Fitting an antibody around a loop tryptophan

A tryptophan sits beside a proline in a loop of our target, a DUF427 domain-containing protein, with acidic and aromatic residues nearby. The binder is an antibody Fv. All structures and binding effects here are computed estimates that only experiments could confirm.

Target: MAIAKWNGVVLAESESVKEIEGNLYFPPESVNKEYLRESDTRSTCPWKGLAHYFDIVVNGEDNNDAAWSYPEPKEAAKEITGHFAFWKGVEVIP

Starting binder: VH: EVKLVESGGGLVQPGGSLRLSCATSGFEKDSLLEAWVRQPPGKALEWLAFIIFGEKEDTTDYSASVKGRFTISRDNSQSILYLQMNTLRAEDSATYYCARRNLGWGIKDYWGQGTLVTVSA VL: QVLMTQTPLSLPVSLGDQASISCRSSQSFEHAPDGLFREWYLQKPGQSPKLLIYKASIRASGVPDRFSGSGSGTDFTLKISRVEAEDLGVYYCFQALGDDLTFGGGTKLEIK

In silico complex, binder last:
Amino acid sequence: MAIAKWNGVVLAESESVKEIEGNLYFPPESVNKEYLRESDTRSTCPWKGLAHYFDIVVNGEDNNDAAWSYPEPKEAAKEITGHFAFWKGVEVIP
Amino acid sequence: EVKLVESGGGLVQPGGSLRLSCATSGFEKDSLLEAWVRQPPGKALEWLAFIIFGEKEDTTDYSASVKGRFTISRDNSQSILYLQMNTLRAEDSATYYCARRNLGWGIKDYWGQGTLVTVSA
Amino acid sequence: QVLMTQTPLSLPVSLGDQASISCRSSQSFEHAPDGLFREWYLQKPGQSPKLLIYKASIRASGVPDRFSGSGSGTDFTLKISRVEAEDLGVYYCFQALGDDLTFGGGTKLEIK
């Protein structure tokens, strides 16, 4: 059971995470999207494609660009379509 | 045991073509990145291209220095990685390495021993 | 096109010394945890290269914990806490940023 937590709340919890290059990717259905706000920030992975970023907003506090997802990944990363990964102080427990 | 063996290097005239082969063993359906990297004698490594297996289509990318002249491809039935090199120039002279690595748990890479390509009139 | 400047070009050490090798990228990325890949490779004499560090700070499988990587902004660094004879060779930094995949010029780690 993997868990992502920040500022006193559970952002995601799943037994079905994918680990790729040292990041845990949580299935879209396991993520509490009420705490996420879409950002205009983008980055490009050569083999996963275009990442979309999200701010985490909890109790009026923002953690900007602390989550990312590949909504339309390249074929090689299709297994993590719509999955979320976390950084910037989010506690990720495998 | 994972093993990579390059072949197809040699002496070629400017403007010519060569096809390098990399026999790979231990191919799996897991996401694997395979690449070609070259090293001119006494100089730094230079990344050229990568390919990642896809059931519908492979994902490929190329360095600007070779895009349009070189093509990376693979034959999954024979577990062979290729580099087709066209319009060769003197600056393409180098030892060419094939490499692969997993993209999942515990990243580890594997490299061949290299094959020498010399482009000379 | 991204330019990678690796320093020093040569690093003479005694066995057991700490060693530090740096790379500077002409382009800086702070907000791209999965769109910027920084790696370190070792090429021992007469051998093919081998990955040591990926994603700036994660050791590849089988790499001893005396190797550590760090960095942010334009700069990233490889440190070896106690150099052993098997660590000698040429170290290359590497950065992947979108379609720009670039090796540094190399640092030769050698016994003084």
């Amino acid at each position: 059971m993997a868990i992502a937590k920040w500022n006193g709340v559970v952002l995601a919890e799943s037994e079905s995470v994918k680990e790729i290059e040292g990041n845990l990717y949580f299935p879209p259905e396991s993520v509490n999207k009420e705490y996420l706000r879409e950002s205009d920030t983008r980055s490009t992975c050569p083999w996963k494609g275009l990442a979309h970023y999200f701010d985490i907003v909890v109790n009026g506090e923002d953690n900007n660009d602390a989550a990312w997802s590949y909504p339309e990944p390249k074929e090689a990363a299709k297994e993590i379509t719509g999955h979320f990964a976390f950084w910037k102080g989010v506690e990720v427990i495998p | 045991e994972v093993k990579l063996v390059e072949s197809g290097g040699g002496l070629v005239q400017p403007g010519g073509s060569l096809r390098l082969s990399c026999a790979t063993s231990g191919f799996e359906k897991d996401s694997l990145l395979e690449a070609w990297v070259r090293q001119p004698p006494g100089k730094a490594l230079e990344w050229l291209a990568f390919i990642i297996f896809g059931e519908k289509e492979d994902t490929t990318d190329y360095s600007a220095s070779v895009k349009g002249r070189f093509t990376i491809s693979r034959d999954n039935s024979q577990s062979i990685l290729y580099l087709q090199m066209n319009t060769l120039r003197a600056e393409d002279s180098a030892t060419y390495y094939c490499a692969r690595r997993n993209l999942g748990w515990g990243i580890k890479d594997y490299w061949g021993q290299g094959t020498l390509v010399t482009v000379s009139a | 096109q991204v330019l990678m400047t690796q320093t020093p070009l040569s690093l003479p050490v005694s066995l057991g010394d700490q060693a530090s090798i740096s790379c500077r990228s002409s382009q800086s990325f702070e907000h791209a945890p999965d769109g910027l890949f920084r790696e370190w490779y070792l090429q021992k004499p007469g051998q093919s290269p081998k990955l040591l560090i990926y994603k700036a700070s994660i050791r590849a499988s089988g790499v001893p914990d005396r190797f550590s990587g760090s960095g942010s902004g334009t700069d990233f660094t490889l440190k070896i806490s106690r150099v052993e004879a098997e660590d000698l060779g040429v170290y290359y930094c590497f950065q992947a940023l979108g379609d720009d995949l670039t090796f540094g010029g190399g640092t030769k780690l050698e016994i003084k």

H: and L: mark the binder's heavy and light chains, each numbered sequentially; unprefixed residues belong to the target. Each design modifies the incumbent, the best binder so far.

Design 1 changes H:isoleucine 52 to valine and H:tryptophan 105 to glycine. The isoleucine packs against Trp47 and Ala76, the tryptophan against Glu19. Does this variant bind more or less avidly than the starting binder?

Prediction: more avidly, so it becomes the incumbent. H:Val52 keeps the same partners, while H:Gly105 forms backbone hydrogen bonds with Glu19 and Gly22. Shedding the bulky ring plausibly lets CDR-H3 approach the target's backbone, though neither substitution is tested alone.

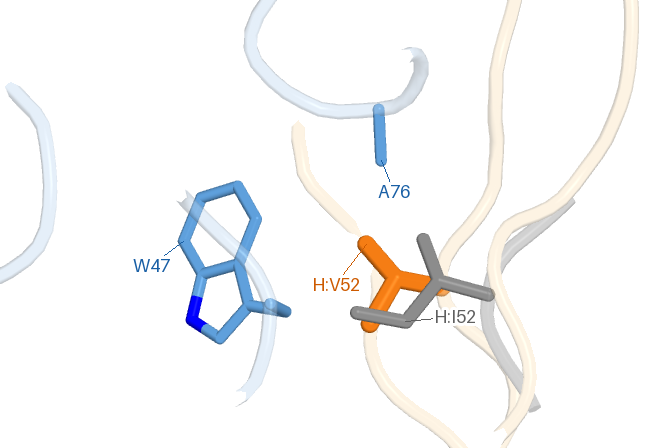
H:isoleucine 52 to valine beside Trp47 and Ala76, with the old side chain gray, the new one orange and target residues blue. The close-ups each come from a single predicted structure, whose polar contacts are dashed; the description keeps to bonds found in a majority of the models.

Design 2 changes H:glycine 104 to serine, L:aspartate 34 to valine and L:leucine 101 to isoleucine. The glycine grazes Glu19 and the leucine rests on Pro46. The aspartate pairs with Lys48, hydrogen-bonds to Tyr25 and Tyr70 and touches Trp68, but lies near the like-charged Glu21. Does binding improve or worsen?

Prediction: it improves, and all three substitutions carry forward. H:Ser104 and L:Ile101 keep their predecessors' contacts, and L:Val34 has no steady partner. Elsewhere, L:Leu36 reaches Trp68 and L:Lys55 bonds to Asn23. These adjustments, or relief of charge repulsion, may offset the lost polar bonds.

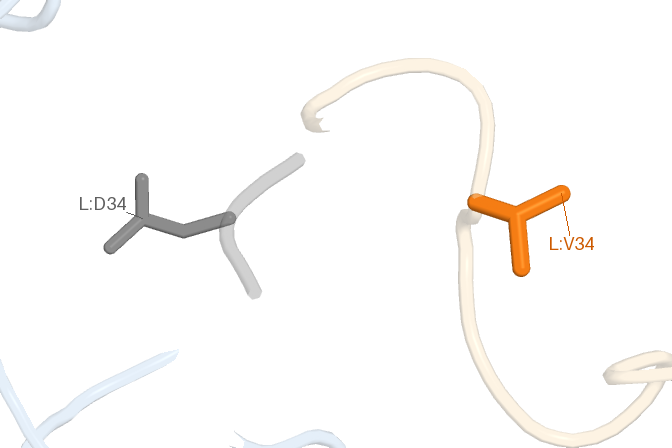
L:aspartate 34 to valine, with the old binder laid onto the new pose and no target residue close enough to draw.

Design 3 changes H:valine 52 to isoleucine, L:histidine 31 to threonine and L:phenylalanine 37 to isoleucine. The old residues touch Trp47 and Ala76, Thr41, and Cys45, respectively. Does the binder attach better than before?

Prediction: no, far less well, and the incumbent stays. H:Ile52 holds Trp47 but misses Ala76, and both new light-chain residues lose steady contact. Their shorter, branched side chains may lack the reach of the rings they replace.

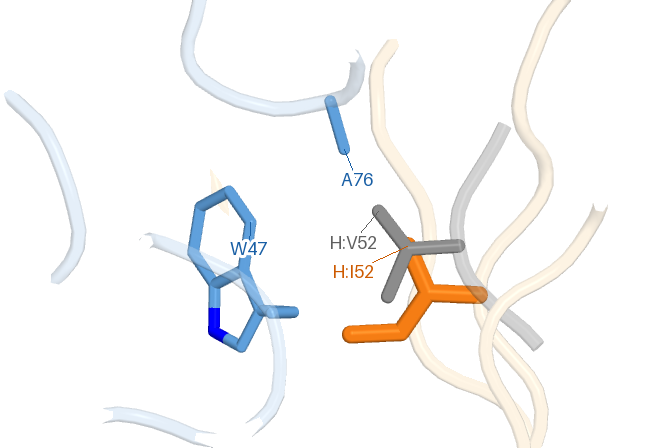
H:valine 52 to isoleucine, shown with Trp47 and Ala76.

Design 4 changes L:leucine 36 to tyrosine, L:lysine 55 to isoleucine and L:leucine 97 to glutamine. L:Leu36 packs against Trp68 and Trp87, L:Lys55 hydrogen-bonds to Asn23, and L:Leu97 skims Ser43, Thr44 and Pro46. Is binding lower or higher?

Prediction: lower. L:Tyr36 turns to Glu21 and Trp47, leaving the leucine's aromatic partners, and L:Gln97 remains peripheral. Isoleucine has no side-chain donor for Asn23. The new contacts apparently fail to repay those surrendered.

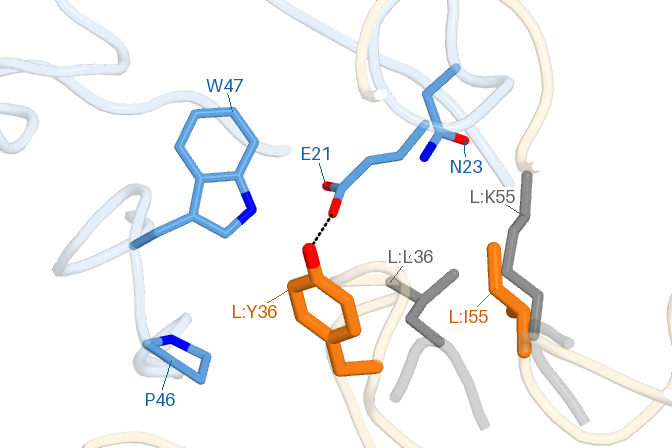
L:leucine 36 to tyrosine and L:lysine 55 to isoleucine among Glu21, Asn23, Pro46 and Trp47, with the old binder overlaid on the new pose.

Design 5 changes L:phenylalanine 37 to glycine and L:isoleucine 101 to arginine. The old side chains lie against Cys45 and Pro46, respectively. How does this variant stack up against the incumbent?

Prediction: behind it. Neither replacement holds the target steadily. Glycine offers no side chain to pack, and charged arginine is probably a poor match for proline's nonpolar ring.

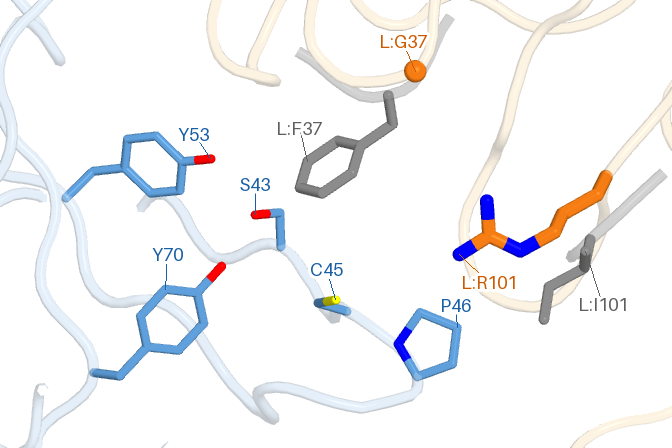
L:phenylalanine 37 to glycine and L:isoleucine 101 to arginine, near Ser43, Cys45 and Pro46.

Design 6 changes H:glutamate 55 to glutamine and L:leucine 36 to serine. The glutamate only brushes Glu75 in this incumbent, while the leucine meets Trp68 and Trp87. Is the exchange worth making?

Prediction: probably not, since binding is expected to fall. H:Gln55 stays marginal near Glu75 and Lys78, and L:Ser36 loses steady contact. A small polar group seems a poor substitute for leucine against tryptophan rings, though the lost negative charge could also matter.

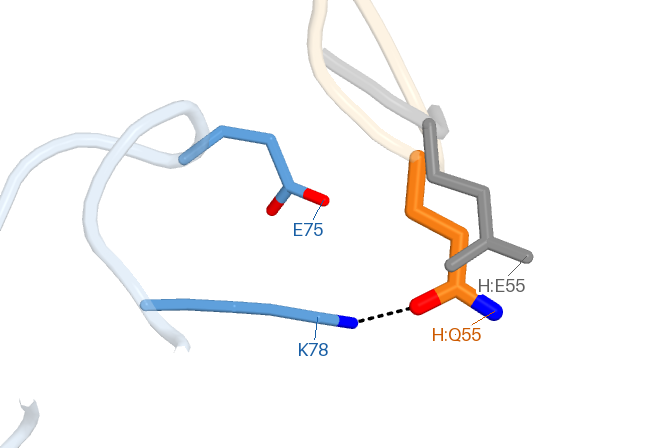
H:glutamate 55 to glutamine beside Glu75 and Lys78.

Design 7 changes H:leucine 103 to phenylalanine and L:phenylalanine 37 to leucine. The leucine packs against Glu21 and Trp47 and shares a backbone hydrogen bond with Glu21; the phenylalanine touches Cys45. Is binding more or less avid than the incumbent's?

Prediction: less avid. H:Phe103 preserves those interactions and adds Ile20, but L:Leu37 loses Cys45, and L:Leu36 leaves Trp68. Isoleucine, glycine and leucine all miss Cys45 from L:37, suggesting that the ring matters, although each comes with other substitutions.

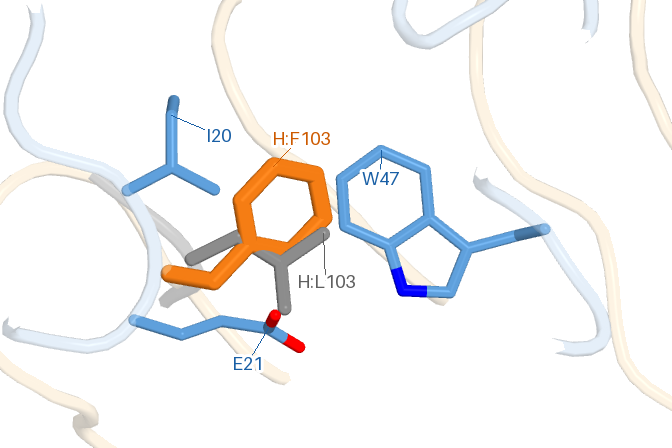
H:leucine 103 to phenylalanine among Ile20, Glu21 and Trp47.

Design 8 changes H:serine 31 to histidine and L:proline 33 to leucine. The serine scarcely reaches Glu79, and the proline packs against Tyr53 and Trp87. Does this improve or worsen binding?

Prediction: it worsens it. H:His31 gains Ile20 and a hydrogen bond to Glu79, but L:Leu33 retains only Trp87, and H:Thr59 slips off Trp47. Proline restricts its backbone, so replacing it may loosen a useful CDR-L1 shape.

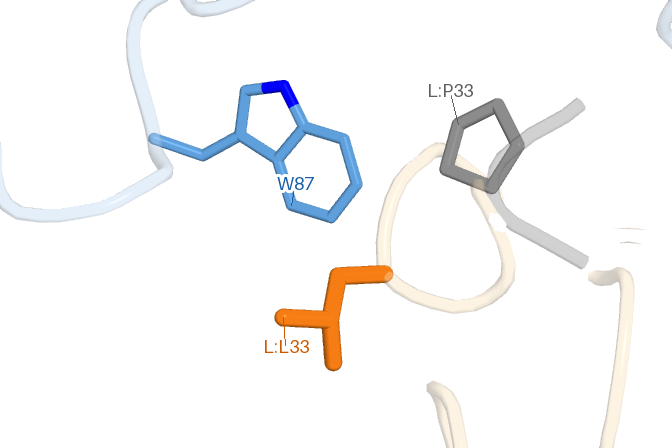
L:proline 33 to leucine beside Trp87, with the old binder overlaid on the new pose.

Design 9 changes H:serine 31 to leucine and L:histidine 31 to aspartate. The serine again just grazes Glu79, while the histidine packs against Thr41 and makes a backbone hydrogen bond to it. Does the binder attach better than before?

Prediction: yes, and this becomes the incumbent. H:Leu31 joins the packing around Trp47, whereas L:Asp31 only skirts Thr41 and Asp65. Added nonpolar cover for the tryptophan is a plausible explanation, and the Thr41 bond appears dispensable.

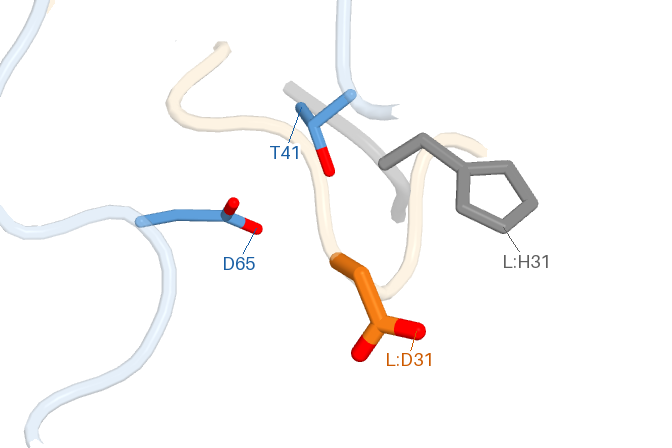
L:histidine 31 to aspartate near Thr41 and Asp65.

Design 10 changes H:leucine 103 to tryptophan and H:glycine 105 to lysine. The leucine contacts Glu21 and Trp47, and the glycine's backbone now bonds with Glu19, Glu21 and Gly22. Is binding lower or higher?

Prediction: much lower. H:Trp103 packs only against Ile20, H:Lys105 finds no steady partner, and both positions lose their backbone bonds. Lysine might seem suited to nearby glutamates, but the added bulk probably prevents close backbone pairing.

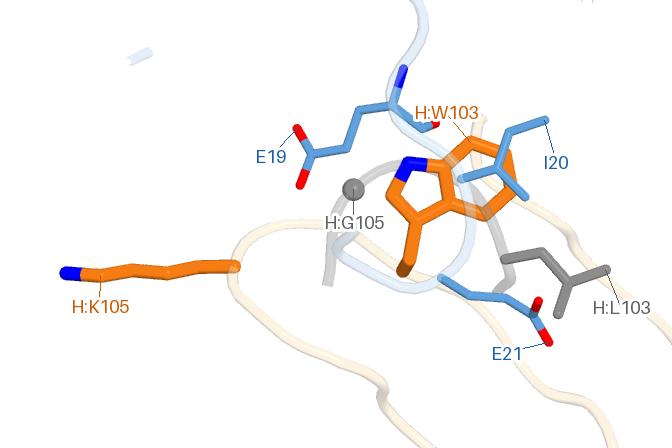
H:leucine 103 to tryptophan and H:glycine 105 to lysine near Glu19, Ile20 and Glu21, with the old binder overlaid on the new pose.

Design 11 changes L:alanine 32 to arginine and L:isoleucine 101 to tyrosine. The alanine brushes Thr41 and the isoleucine rests on Pro46. Where does this variant stand against the incumbent?

Prediction: behind it. L:Tyr101 keeps Pro46, and L:Arg32 makes only glancing contacts. Meanwhile, H:Leu33 loses Trp47 and L:Phe37 loses Cys45, so the larger side chains may disturb neighboring packing.

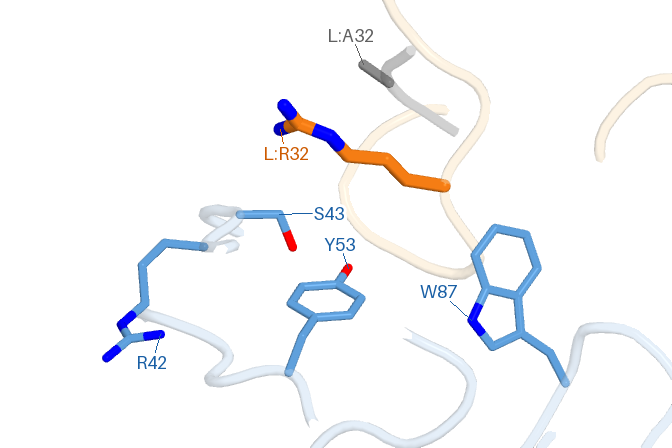
L:alanine 32 to arginine near Arg42, Ser43, Tyr53 and Trp87, with the old binder overlaid on the new pose.

Design 12 changes H:glutamate 57 to proline, L:tyrosine 54 to tryptophan and L:leucine 97 to alanine. The glutamate packs against Glu75, the framework tyrosine grazes Glu21, and the leucine skims Ser43 and Thr44. Are these worth adopting?

Prediction: probably not; a large fall in binding is expected. The complex cannot be modelled with confidence, so contacts cannot explain the result. Proline might distort CDR-H2, but that is conjecture.

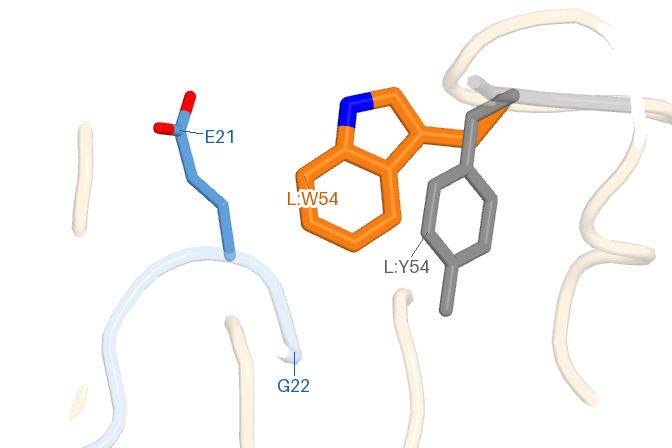
L:tyrosine 54 to tryptophan near Glu21 and Gly22, with the variant laid onto the earlier design's pose.

Design 13 changes H:lysine 56 to tyrosine and L:alanine 32 to arginine. The lysine packs against Glu75 and makes a backbone hydrogen bond to it; the alanine brushes Thr41. Does the variant bind more or less avidly?

Prediction: less avidly. H:Tyr56 keeps the bond, and L:Arg32 packs against Ser43 and Tyr53. However, H:Leu33 and H:Phe50 lose Trp47, and L:Leu36 loses Trp68. Both designs containing L:Arg32 give up packing on Trp47, hinting that it unsettles the fit.

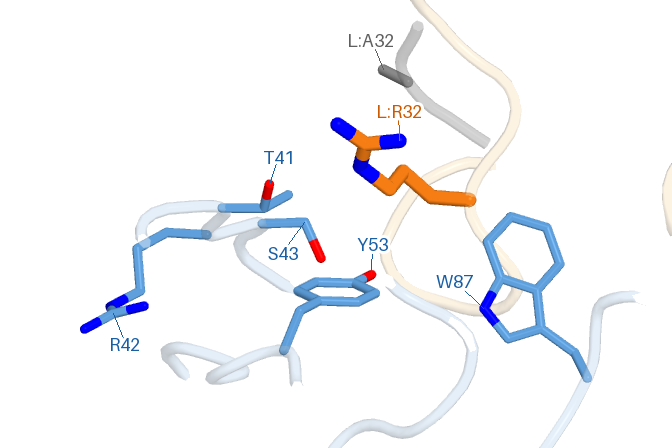
L:alanine 32 to arginine near Thr41, Ser43, Tyr53 and Trp87, with the old binder overlaid on the new pose.

Design 14 changes H:lysine 29 to phenylalanine and L:leucine 97 to valine. The lysine has no steady target partner, and the leucine lightly touches Ser43 and Thr44. Does binding improve or worsen?

Prediction: neither; it looks neutral, and the incumbent stays. H:Phe29 also lacks a partner, and L:Val97 just reaches Thr44. Both positions seem too peripheral for these substitutions to matter.

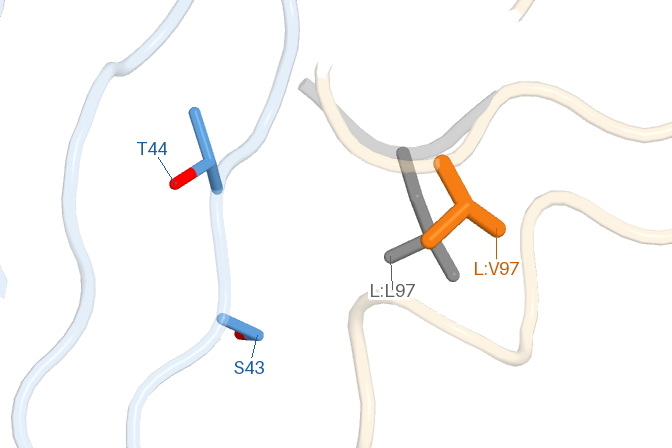
L:leucine 97 to valine beside Ser43 and Thr44.

Design 15 changes H:lysine 56 to tyrosine and L:valine 34 to aspartate. The lysine engages Glu75, while the valine has no steady contact. Does the binder attach better than before?

Prediction: no, about as before, so neither substitution is kept. The pose shifts and H:Tyr56 packs against Lys78. L:Asp34 recovers Lys48, Tyr25, Tyr70 and Trp68, along with its uneasy proximity to Glu21. The H:Glu55 salt bridge to Lys78 and the H:Gly105 bond to Glu19 disappear. Gains and losses may cancel, which cautions against crediting valine alone for design 2.

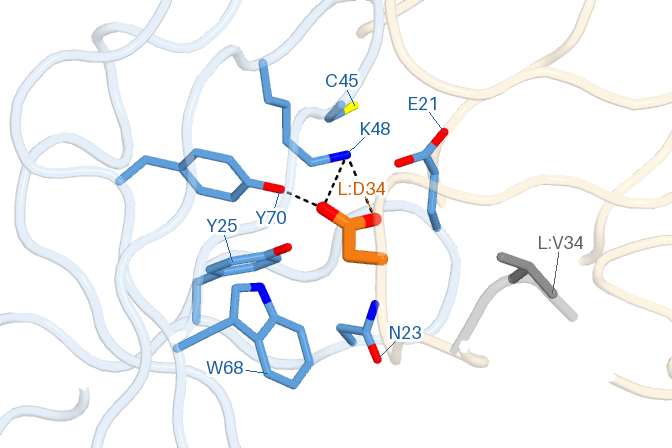
L:valine 34 to aspartate among Glu21, Tyr25, Lys48, Trp68 and Tyr70, with the old binder overlaid on the new pose.

Design 9 is the best overall, combining its own substitutions with those of designs 1 and 2. It is predicted to bind far better than the starting binder, with moderate confidence in the modelled interface.

Final binder: VH: EVKLVESGGGLVQPGGSLRLSCATSGFEKDLLLEAWVRQPPGKALEWLAFIVFGEKEDTTDYSASVKGRFTISRDNSQSILYLQMNTLRAEDSATYYCARRNLSGGIKDYWGQGTLVTVSA VL: QVLMTQTPLSLPVSLGDQASISCRSSQSFEDAPVGLFREWYLQKPGQSPKLLIYKASIRASGVPDRFSGSGSGTDFTLKISRVEAEDLGVYYCFQALGDDITFGGGTKLEIK

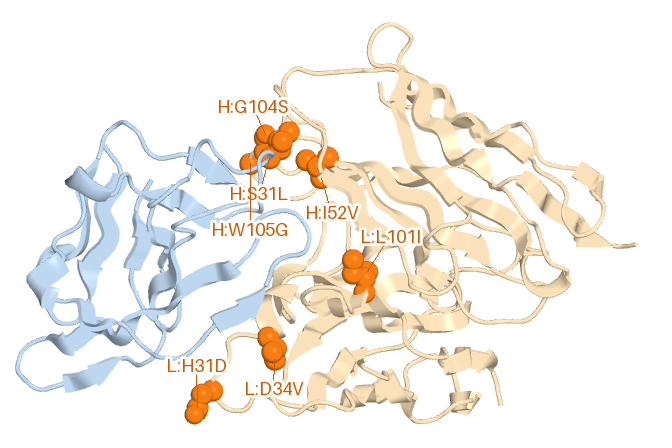
The final complex, with the target pale blue, the binder pale orange and side chains that differ from the start as orange spheres.

What does this target want? The predictions favor a largely nonpolar cradle for Trp47, built from H:Leu31, H:Leu33, H:Phe50, H:Val52, H:Thr59 and H:Leu103. They favor glycine at H:105, pairing its backbone with Glu19, Glu21 and Gly22. In the light chain, they favor L:Phe37 against Cys45, an aliphatic L:101 against Pro46, and L:Pro33 and L:Leu36 on the aromatic patch of Tyr53, Trp68 and Trp87. Polar support comes from L:Lys55 with Asn23 and H:Glu55 with Lys78.

Because substitutions always come in groups, the warnings are inferences. The predictions disfavor crowding H:103 and H:105, removing the ring at L:37, placing arginine at L:32 or L:101, and buying contacts at the edge at the expense of packing around Trp47.